Researcher: Which surface of the target does the nanobody cover? The target, a DUF2624 family protein from Oceanobacillus, is: MSVILKEIIKNKMKQLRKEELLYYSNQYGITLTETEAKHILKYIHENDFDIFSLQEIDKLHKKIAEITNHATANKAKNLFLQIITAYGLENYFQ
The starting nanobody is: QVQLVETGGGLVQPGGSLRLSCTASGFTLSTRLTTWYRQAPGKQRELVAVIFPLNGDTNYTDSVRGRFTISRDNTKNMVYLQMNSLKPEDTAVYYCNVFPDDSWGQGTQVTVSS

Computed backbone of the complex, before any changes:
Amino acid sequence: MSVILKEIIKNKMKQLRKEELLYYSNQYGITLTETEAKHILKYIHENDFDIFSLQEIDKLHKKIAEITNHATANKAKNLFLQIITAYGLENYFQ
Amino acid sequence: QVQLVETGGGLVQPGGSLRLSCTASGFTLSTRLTTWYRQAPGKQRELVAVIFPLNGDTNYTDSVRGRFTISRDNTKNMVYLQMNSLKPEDTAVYYCNVFPDDSWGQGTQVTVSS
Repeated sequence: MSVILKEIIKNKMKQLRKEELLYYSNQYGITLTETEAKHILKYIHENDFDIFSLQEIDKLHKKIAEITNHATANKAKNLFLQIITAYGLENYFQ
Repeated sequence: QVQLVETGGGLVQPGGSLRLSCTASGFTLSTRLTTWYRQAPGKQRELVAVIFPLNGDTNYTDSVRGRFTISRDNTKNMVYLQMNSLKPEDTAVYYCNVFPDDSWGQGTQVTVSS
């Protein structure tokens, strides 16, 4: 994967809007309230989140559980793991 | 196996326009992050444009921003690259690709020459 593509994806995460997070989560069967989405985005934006870091993904999973509940956080984690496994992406994450 | 086919390349004068097309068989482009790359002779393949799945947000490398437009037609399962104000430095083979698939088509040649 291109270094520039990684940066574009990271920048998309930094600029992710509440409406987009609600749209994407709903499309994957994950229901969030507006308040929950706002808090998740605040965490992502304030922490210079790197979506390609396994450590930062693990921290985000724990933060989602705090903001929502363990069931919701586990759905998000399982979806993420399914995508990584289905597309053979393990080597892109650090 | 994913198959991507690029068409629409050709020879054009500086300042001209071309529209490239990317078609896929075996999957739906609207649910995938679709990219255009280009490779000039003797250079590494470089990213040109990206269109995000679902909501269709776009992004561009700086050298083409404002001149190129990536778009998607979900009814035809196609992604396009509209290239305007073409320059000689845009001369390359253009490829479409879907993240995270590492499969590449044969590309389509774009030549910008006076």

Modeller: A mostly helical surface, formed by stretches near both ends of the chain. All structures and binding effects here are computed, not measured. The starting nanobody has no reliable pose and is our first reference, the design to beat. Its numbering is sequential, not an antibody scheme.

Researcher: What's T35H, in CDR1, likely to do to binding?

Modeller: Likely diminish it. Neither threonine nor histidine gives a dependable pose, so contacts can't say why.

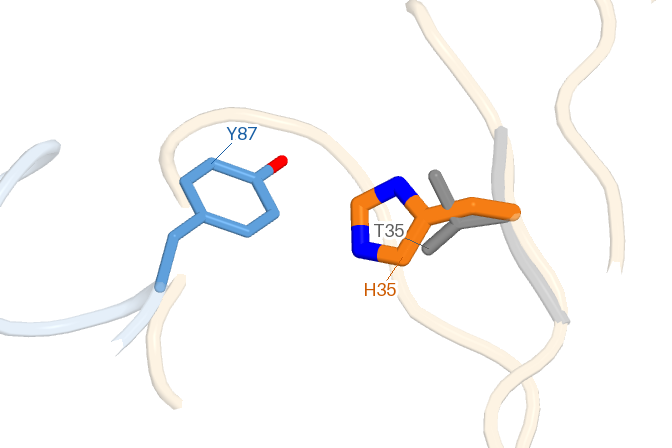
T35H near target Tyr87, with the old side chain gray, the new one orange and target residues blue. These views use one predicted model apiece and draw its polar contacts as dashes; the discussion ignores those that don't recur across predictions.

Researcher: Does N55F+P100G improve on the reference?

Modeller: Yes, predicted binding improves, and a pose emerges. In CDR2, Phe55 lies against target Arg17, Glu19 and Glu20; in CDR3, the Gly100 backbone hydrogen-bonds to target Tyr87. Either mutation could be responsible, and both carry forward.

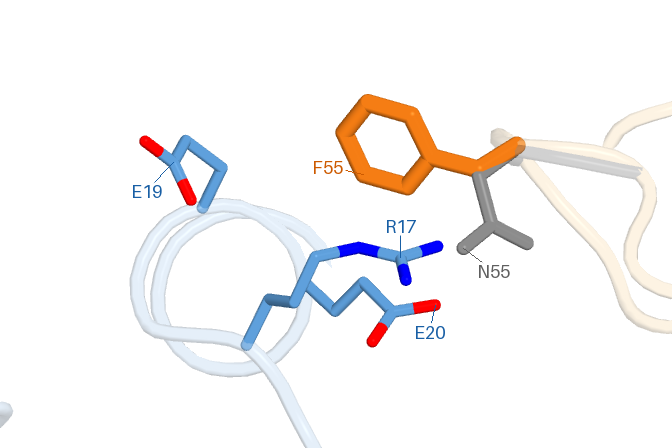
N55F with target Arg17, Glu19 and Glu20.

Researcher: Does D102N, in CDR3, favour binding or disfavour it?

Modeller: It's predicted to favour it, and is kept. Asp102 grazes target Ala86, while Asn102 grazes target Tyr92. Losing the charge may help, but such faint contacts explain little.

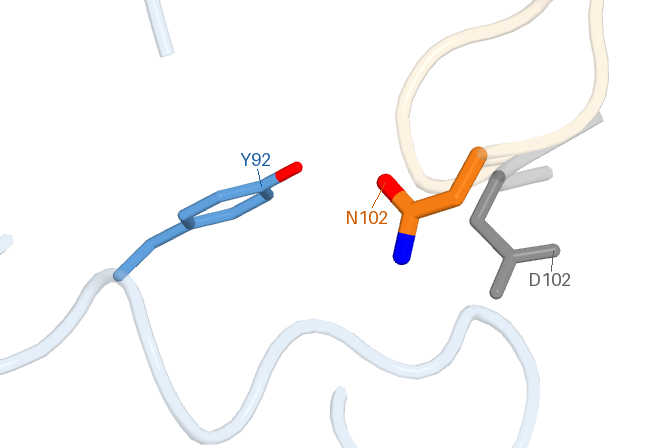
D102N with target Tyr92.

Researcher: What's the effect of R32Y+L54G?

Modeller: Neutral, as modelled, so the reference stands. In CDR1, Tyr32 rests on target Tyr87 as arginine does. In CDR2, Gly54 gives up most of leucine's contact with target Tyr23 and Tyr24, and binder Val50 leaves target Ile8. One mutation might be offsetting the other.

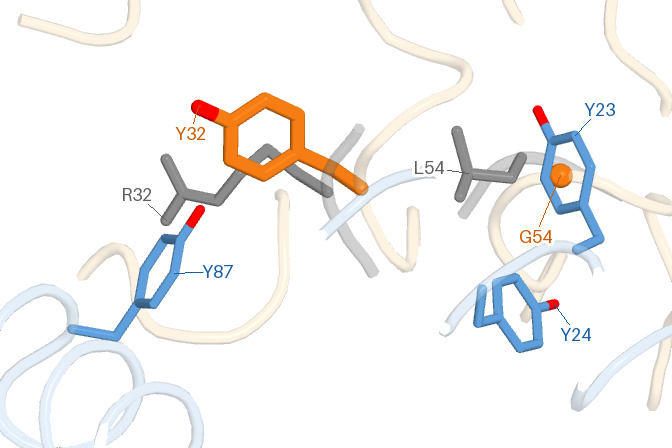
R32Y+L54G with target Tyr23, Tyr24 and Tyr87.

Researcher: How should L54F alone rank?

Modeller: Above the reference in predicted binding, so it takes over. Phe54 keeps leucine's contacts with target Tyr23 and Tyr24 and also reaches Gln27. A broad ring plausibly covers this aromatic patch more fully.

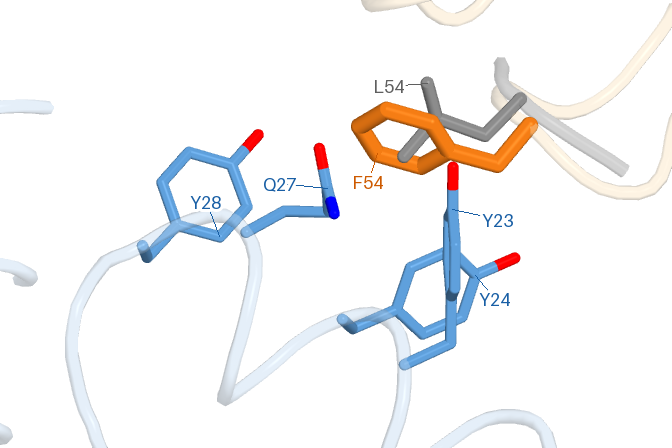
L54F with target Tyr23, Tyr24, Gln27 and Tyr28.

Researcher: What's D57G, in CDR2, likely to do?

Modeller: Likely diminish binding sharply. Asp57 forms salt bridges with target Lys12 and Arg17, despite the like charge of Glu20 nearby. Glycine can form neither, and the pose becomes uncertain, suggesting that this charge pairing anchors the loop.

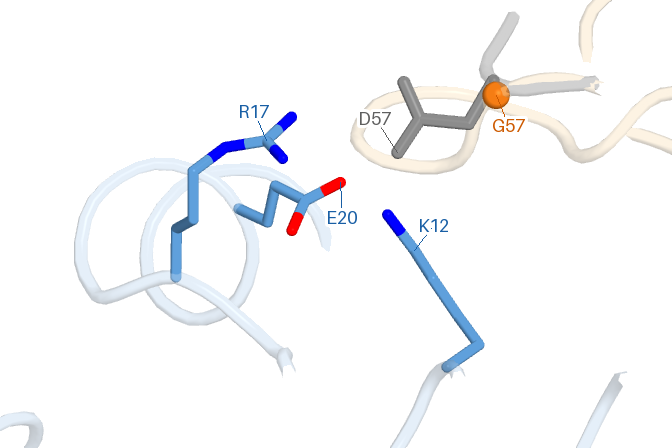
D57G with target Lys12, Arg17 and Glu20.

Researcher: Does F99G, in CDR3, bind better than the reference?

Modeller: No, predicted binding declines. Phe99 nestles among the target's Met1, Ile9, Phe52, Leu89 and Tyr92, whereas glycine only brushes its Tyr87. The lost hydrophobic contact is the probable cost.

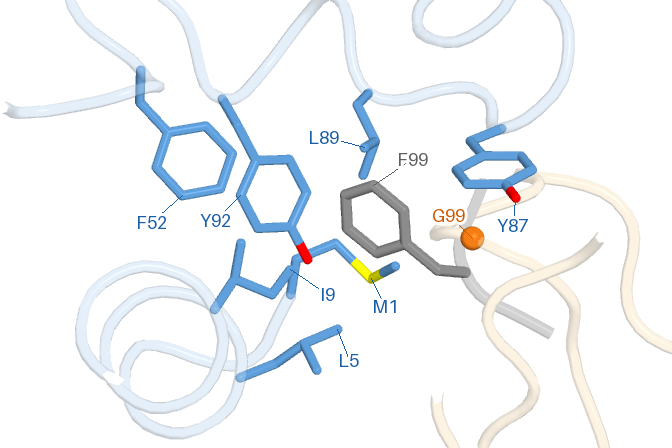
F99G with target Met1, Leu5, Ile9, Phe52, Tyr87, Leu89 and Tyr92.

Researcher: Is T31S+F54Y+F99G+D101G favourable or unfavourable?

Modeller: Favourable in the prediction, and all four carry forward. In CDR1, Ser31 adds a light touch on target Tyr87 to threonine's on Tyr28. Tyr54 keeps phenylalanine's partners. Gly99 again surrenders the hydrophobic cluster, while Gly101 brushes target Tyr87 and Gly88, where aspartate had no stable contact.

Binder Thr35 and Val50 stop packing on target Leu5, and binder Phe52 leaves Ile9. However, binder Leu33 and Val98 now press on target Tyr87, and Leu33 adds a backbone hydrogen bond to it. A glycine-rich CDR3 may let the binder settle around that tyrosine, though no single mutation can be credited.

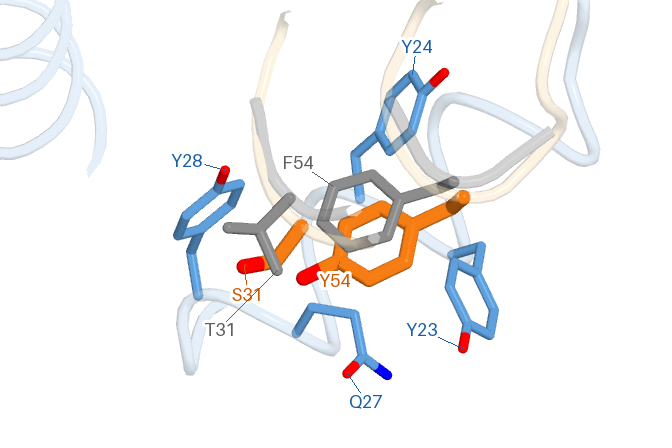
The T31S and F54Y mutations with target Tyr23, Tyr24, Gln27 and Tyr28.

Researcher: What's the effect of L33G+F52Y+P53A+Y54L, across CDR1 and CDR2?

Modeller: Negative, by prediction, and the nanobody docks differently. In the reference, Leu33 contacts target Ile9 and Tyr87, Phe52 contacts Ile8 and Lys12, Pro53's backbone hydrogen-bonds to Tyr24, and Tyr54 covers the aromatic patch.

Now Gly33 and Ala53 meet target Glu90. Tyr52 hydrogen-bonds to target Asn78 and lies on Leu81, Gln82 and Thr85, while binder Leu54 meets the target's Leu54, Leu81, Glu90 and Phe93. These contacts apparently don't make up for the old ones.

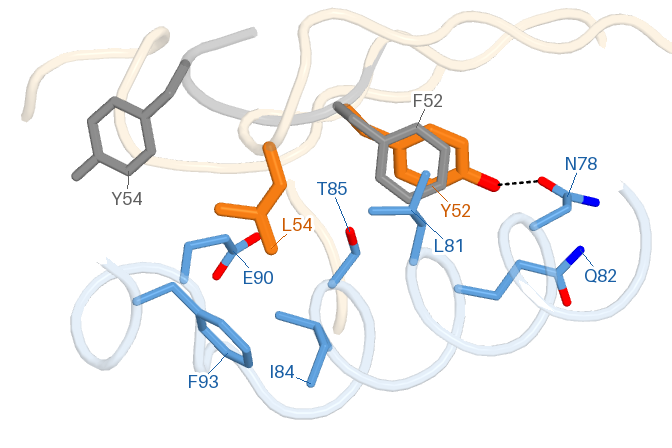
The F52Y and Y54L mutations with target Asn78, Leu81, Gln82, Ile84, Thr85, Glu90 and Phe93.

Researcher: Where does F52A rank?

Modeller: Far below the reference in predicted binding, with no reliable pose. Alanine's methyl group presumably can't replace a ring spanning target Ile8 and Lys12, whose long carbon chain also offers a packing surface.

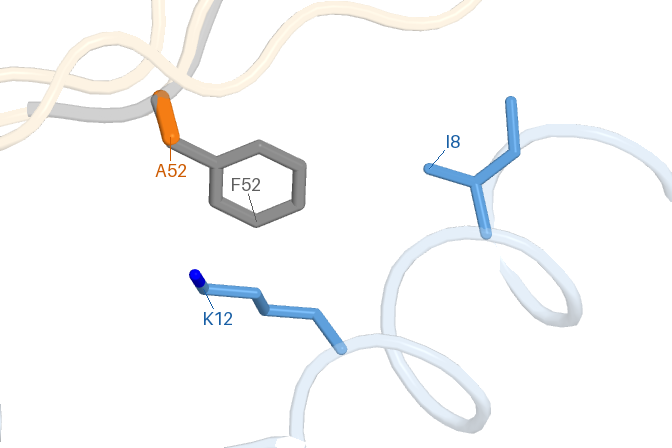
F52A with target Ile8 and Lys12.

Researcher: What's R32V likely to do to binding?

Modeller: Likely enhance it, and it joins the reference. Arginine and valine both sit against target Tyr87, so the contacts don't explain the gain. A compact, uncharged side chain may simply settle there more easily.

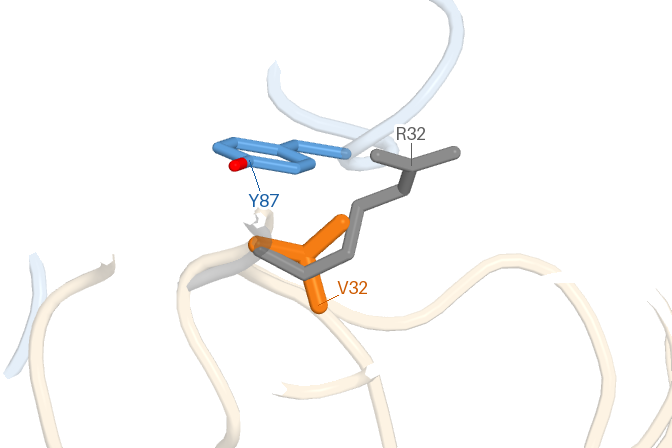
R32V with target Tyr87.

Researcher: Does V98M, in CDR3, improve binding?

Modeller: No, predicted binding is on a par, so valine stays. Both side chains lean on target Tyr87, and methionine's extra length finds no new partner.

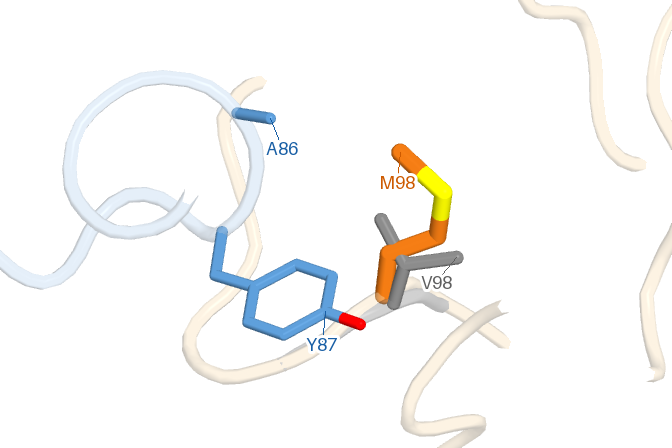
V98M with target Ala86 and Tyr87.

Researcher: Does L33I favour binding or disfavour it?

Modeller: It's predicted to disfavour it strongly. Isoleucine keeps target Ile9 but loses both the packing and the backbone hydrogen bond with Tyr87. Binder Gly100 also loses its bond to Tyr87, and Asn102 its bonds to the backbone of target Thr85 and Ala86.

Binder Phe27 gains contact with target Tyr87, and Thr35 and Val50 with Leu5, without making up the loss. Branching closer to the backbone may upset the fit around that tyrosine.

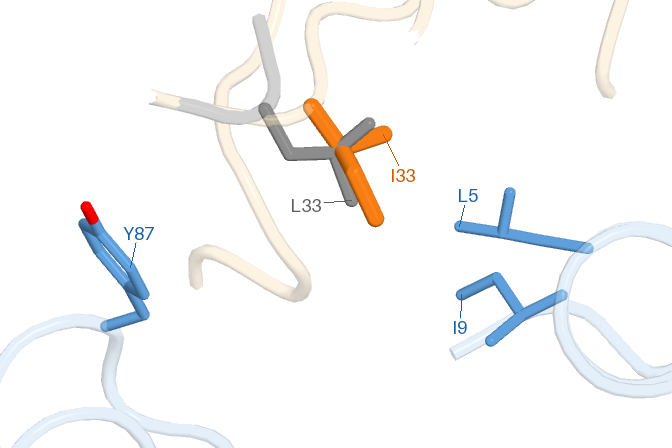
L33I with target Leu5, Ile9 and Tyr87.

Researcher: And the effect of V50F+Y54Q, both in CDR2?

Modeller: Strongly negative, as computed, with no trustworthy pose. Val50 only skims target Leu5 and Ile8, but a ring might crowd that space. Glutamine also removes the ring lying on target Tyr23, Tyr24 and Gln27. Either could be at fault.

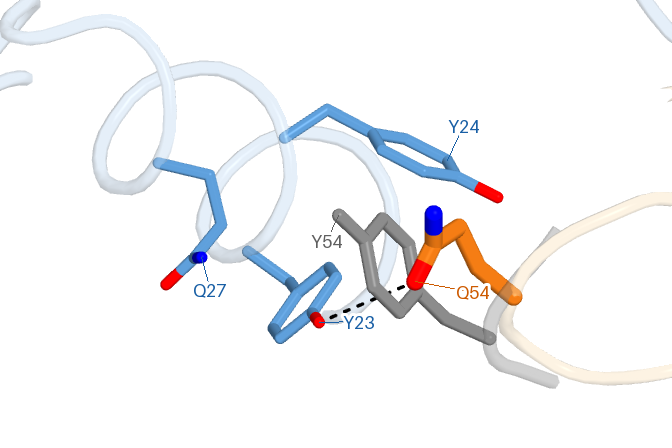
The Y54Q mutation with target Tyr23, Tyr24 and Gln27.

Researcher: How should G99F rank against the reference?

Modeller: Far below it in predicted binding. Glycine brushes target Leu5 and Tyr87, whereas phenylalanine regains Met1, Ile9 and Leu89. Binder Thr35 also picks up target Leu5, and Asp57 a salt bridge to Arg17. But binder Val32 and Leu33 lose their hold on target Tyr87, including the hydrogen bond. The ring that helped earlier seems incompatible with the present fit.

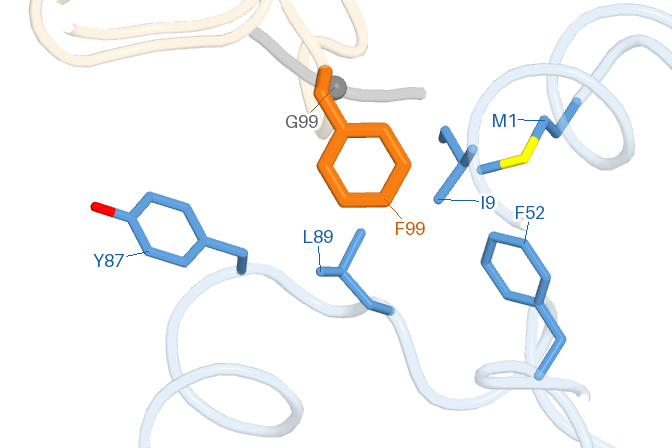
G99F with target Met1, Ile9, Phe52, Tyr87 and Leu89.

Researcher: What's F52L likely to do?

Modeller: Likely weaken binding greatly. Leucine keeps target Lys12 but loses Ile8, which binder Val50 now contacts instead. Hydrophobicity alone seems insufficient without phenylalanine's reach.

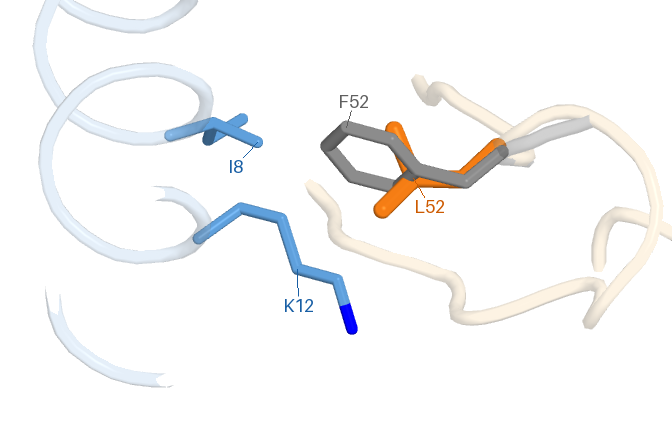
F52L with target Ile8 and Lys12.

Researcher: Is binding improved with V50W+F52E?

Modeller: No, predicted binding declines steeply, and the pose is unresolved. Tryptophan adds bulk beside target Leu5 and Ile8. Glutamate could in principle pair with target Lys12, but would cover Ile8 poorly compared with phenylalanine. The two effects can't be separated.

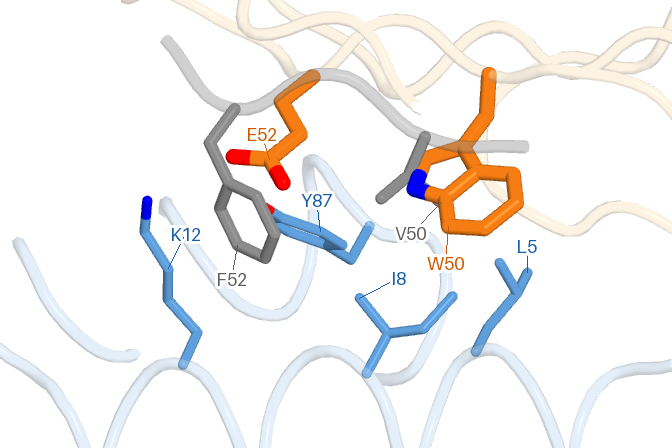
V50W+F52E with target Leu5, Ile8, Lys12 and Tyr87.

Researcher: Which design is best overall?

Modeller: The one carrying T31S+R32V+L54Y+N55F+F99G+P100G+D101G+D102N. It has a confidently modelled interface and is predicted to bind far better than the start. Its sequence is: QVQLVETGGGLVQPGGSLRLSCTASGFTLSSVLTTWYRQAPGKQRELVAVIFPYFGDTNYTDSVRGRFTISRDNTKNMVYLQMNSLKPEDTAVYYCNVGGGNSWGQGTQVTVSS

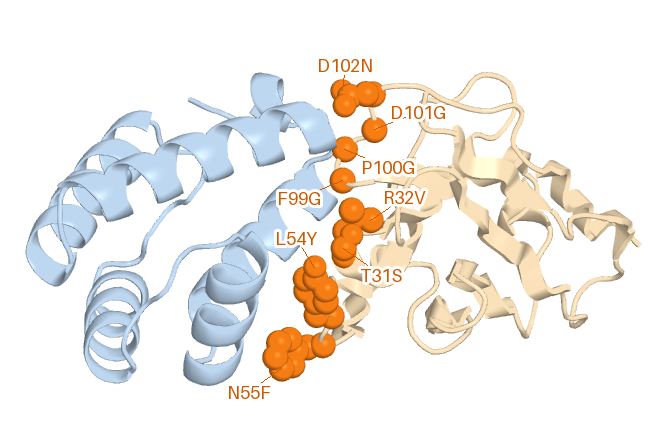
The final complex, with the target pale blue, the binder pale orange and side chains that differ from the start as orange spheres.

Researcher: What does this target want from a binder?

Modeller: The predictions favour a close fit around target Tyr87. Binder Val32, Leu33 and Val98 supply nonpolar packing, and the backbones of Leu33, Gly100 and Gly101 hydrogen-bond to it. The amide of Asn102 bonds to the neighbouring target backbone at Thr85 and Ala86.

In CDR2 they favour aromatic rings: Phe52 on target Ile8 and Lys12, Tyr54 on Tyr23, Tyr24 and Gln27, and Phe55 on Glu19, Glu20 and those same tyrosines. Acidic Asp57 pairs with target Lys12, and Pro53's backbone bonds to Tyr24. Binder Leu47, in the framework, covers target Ile4 and Leu5, and Asn59 rests on Ile8, though neither is varied here.

They argue against shrinking binder Phe52, replacing Asp57 with glycine, putting isoleucine at 33, or restoring Phe99 once the loops enclose target Tyr87. Large rings at binder position 50 are also suspect, though they appear only alongside other mutations.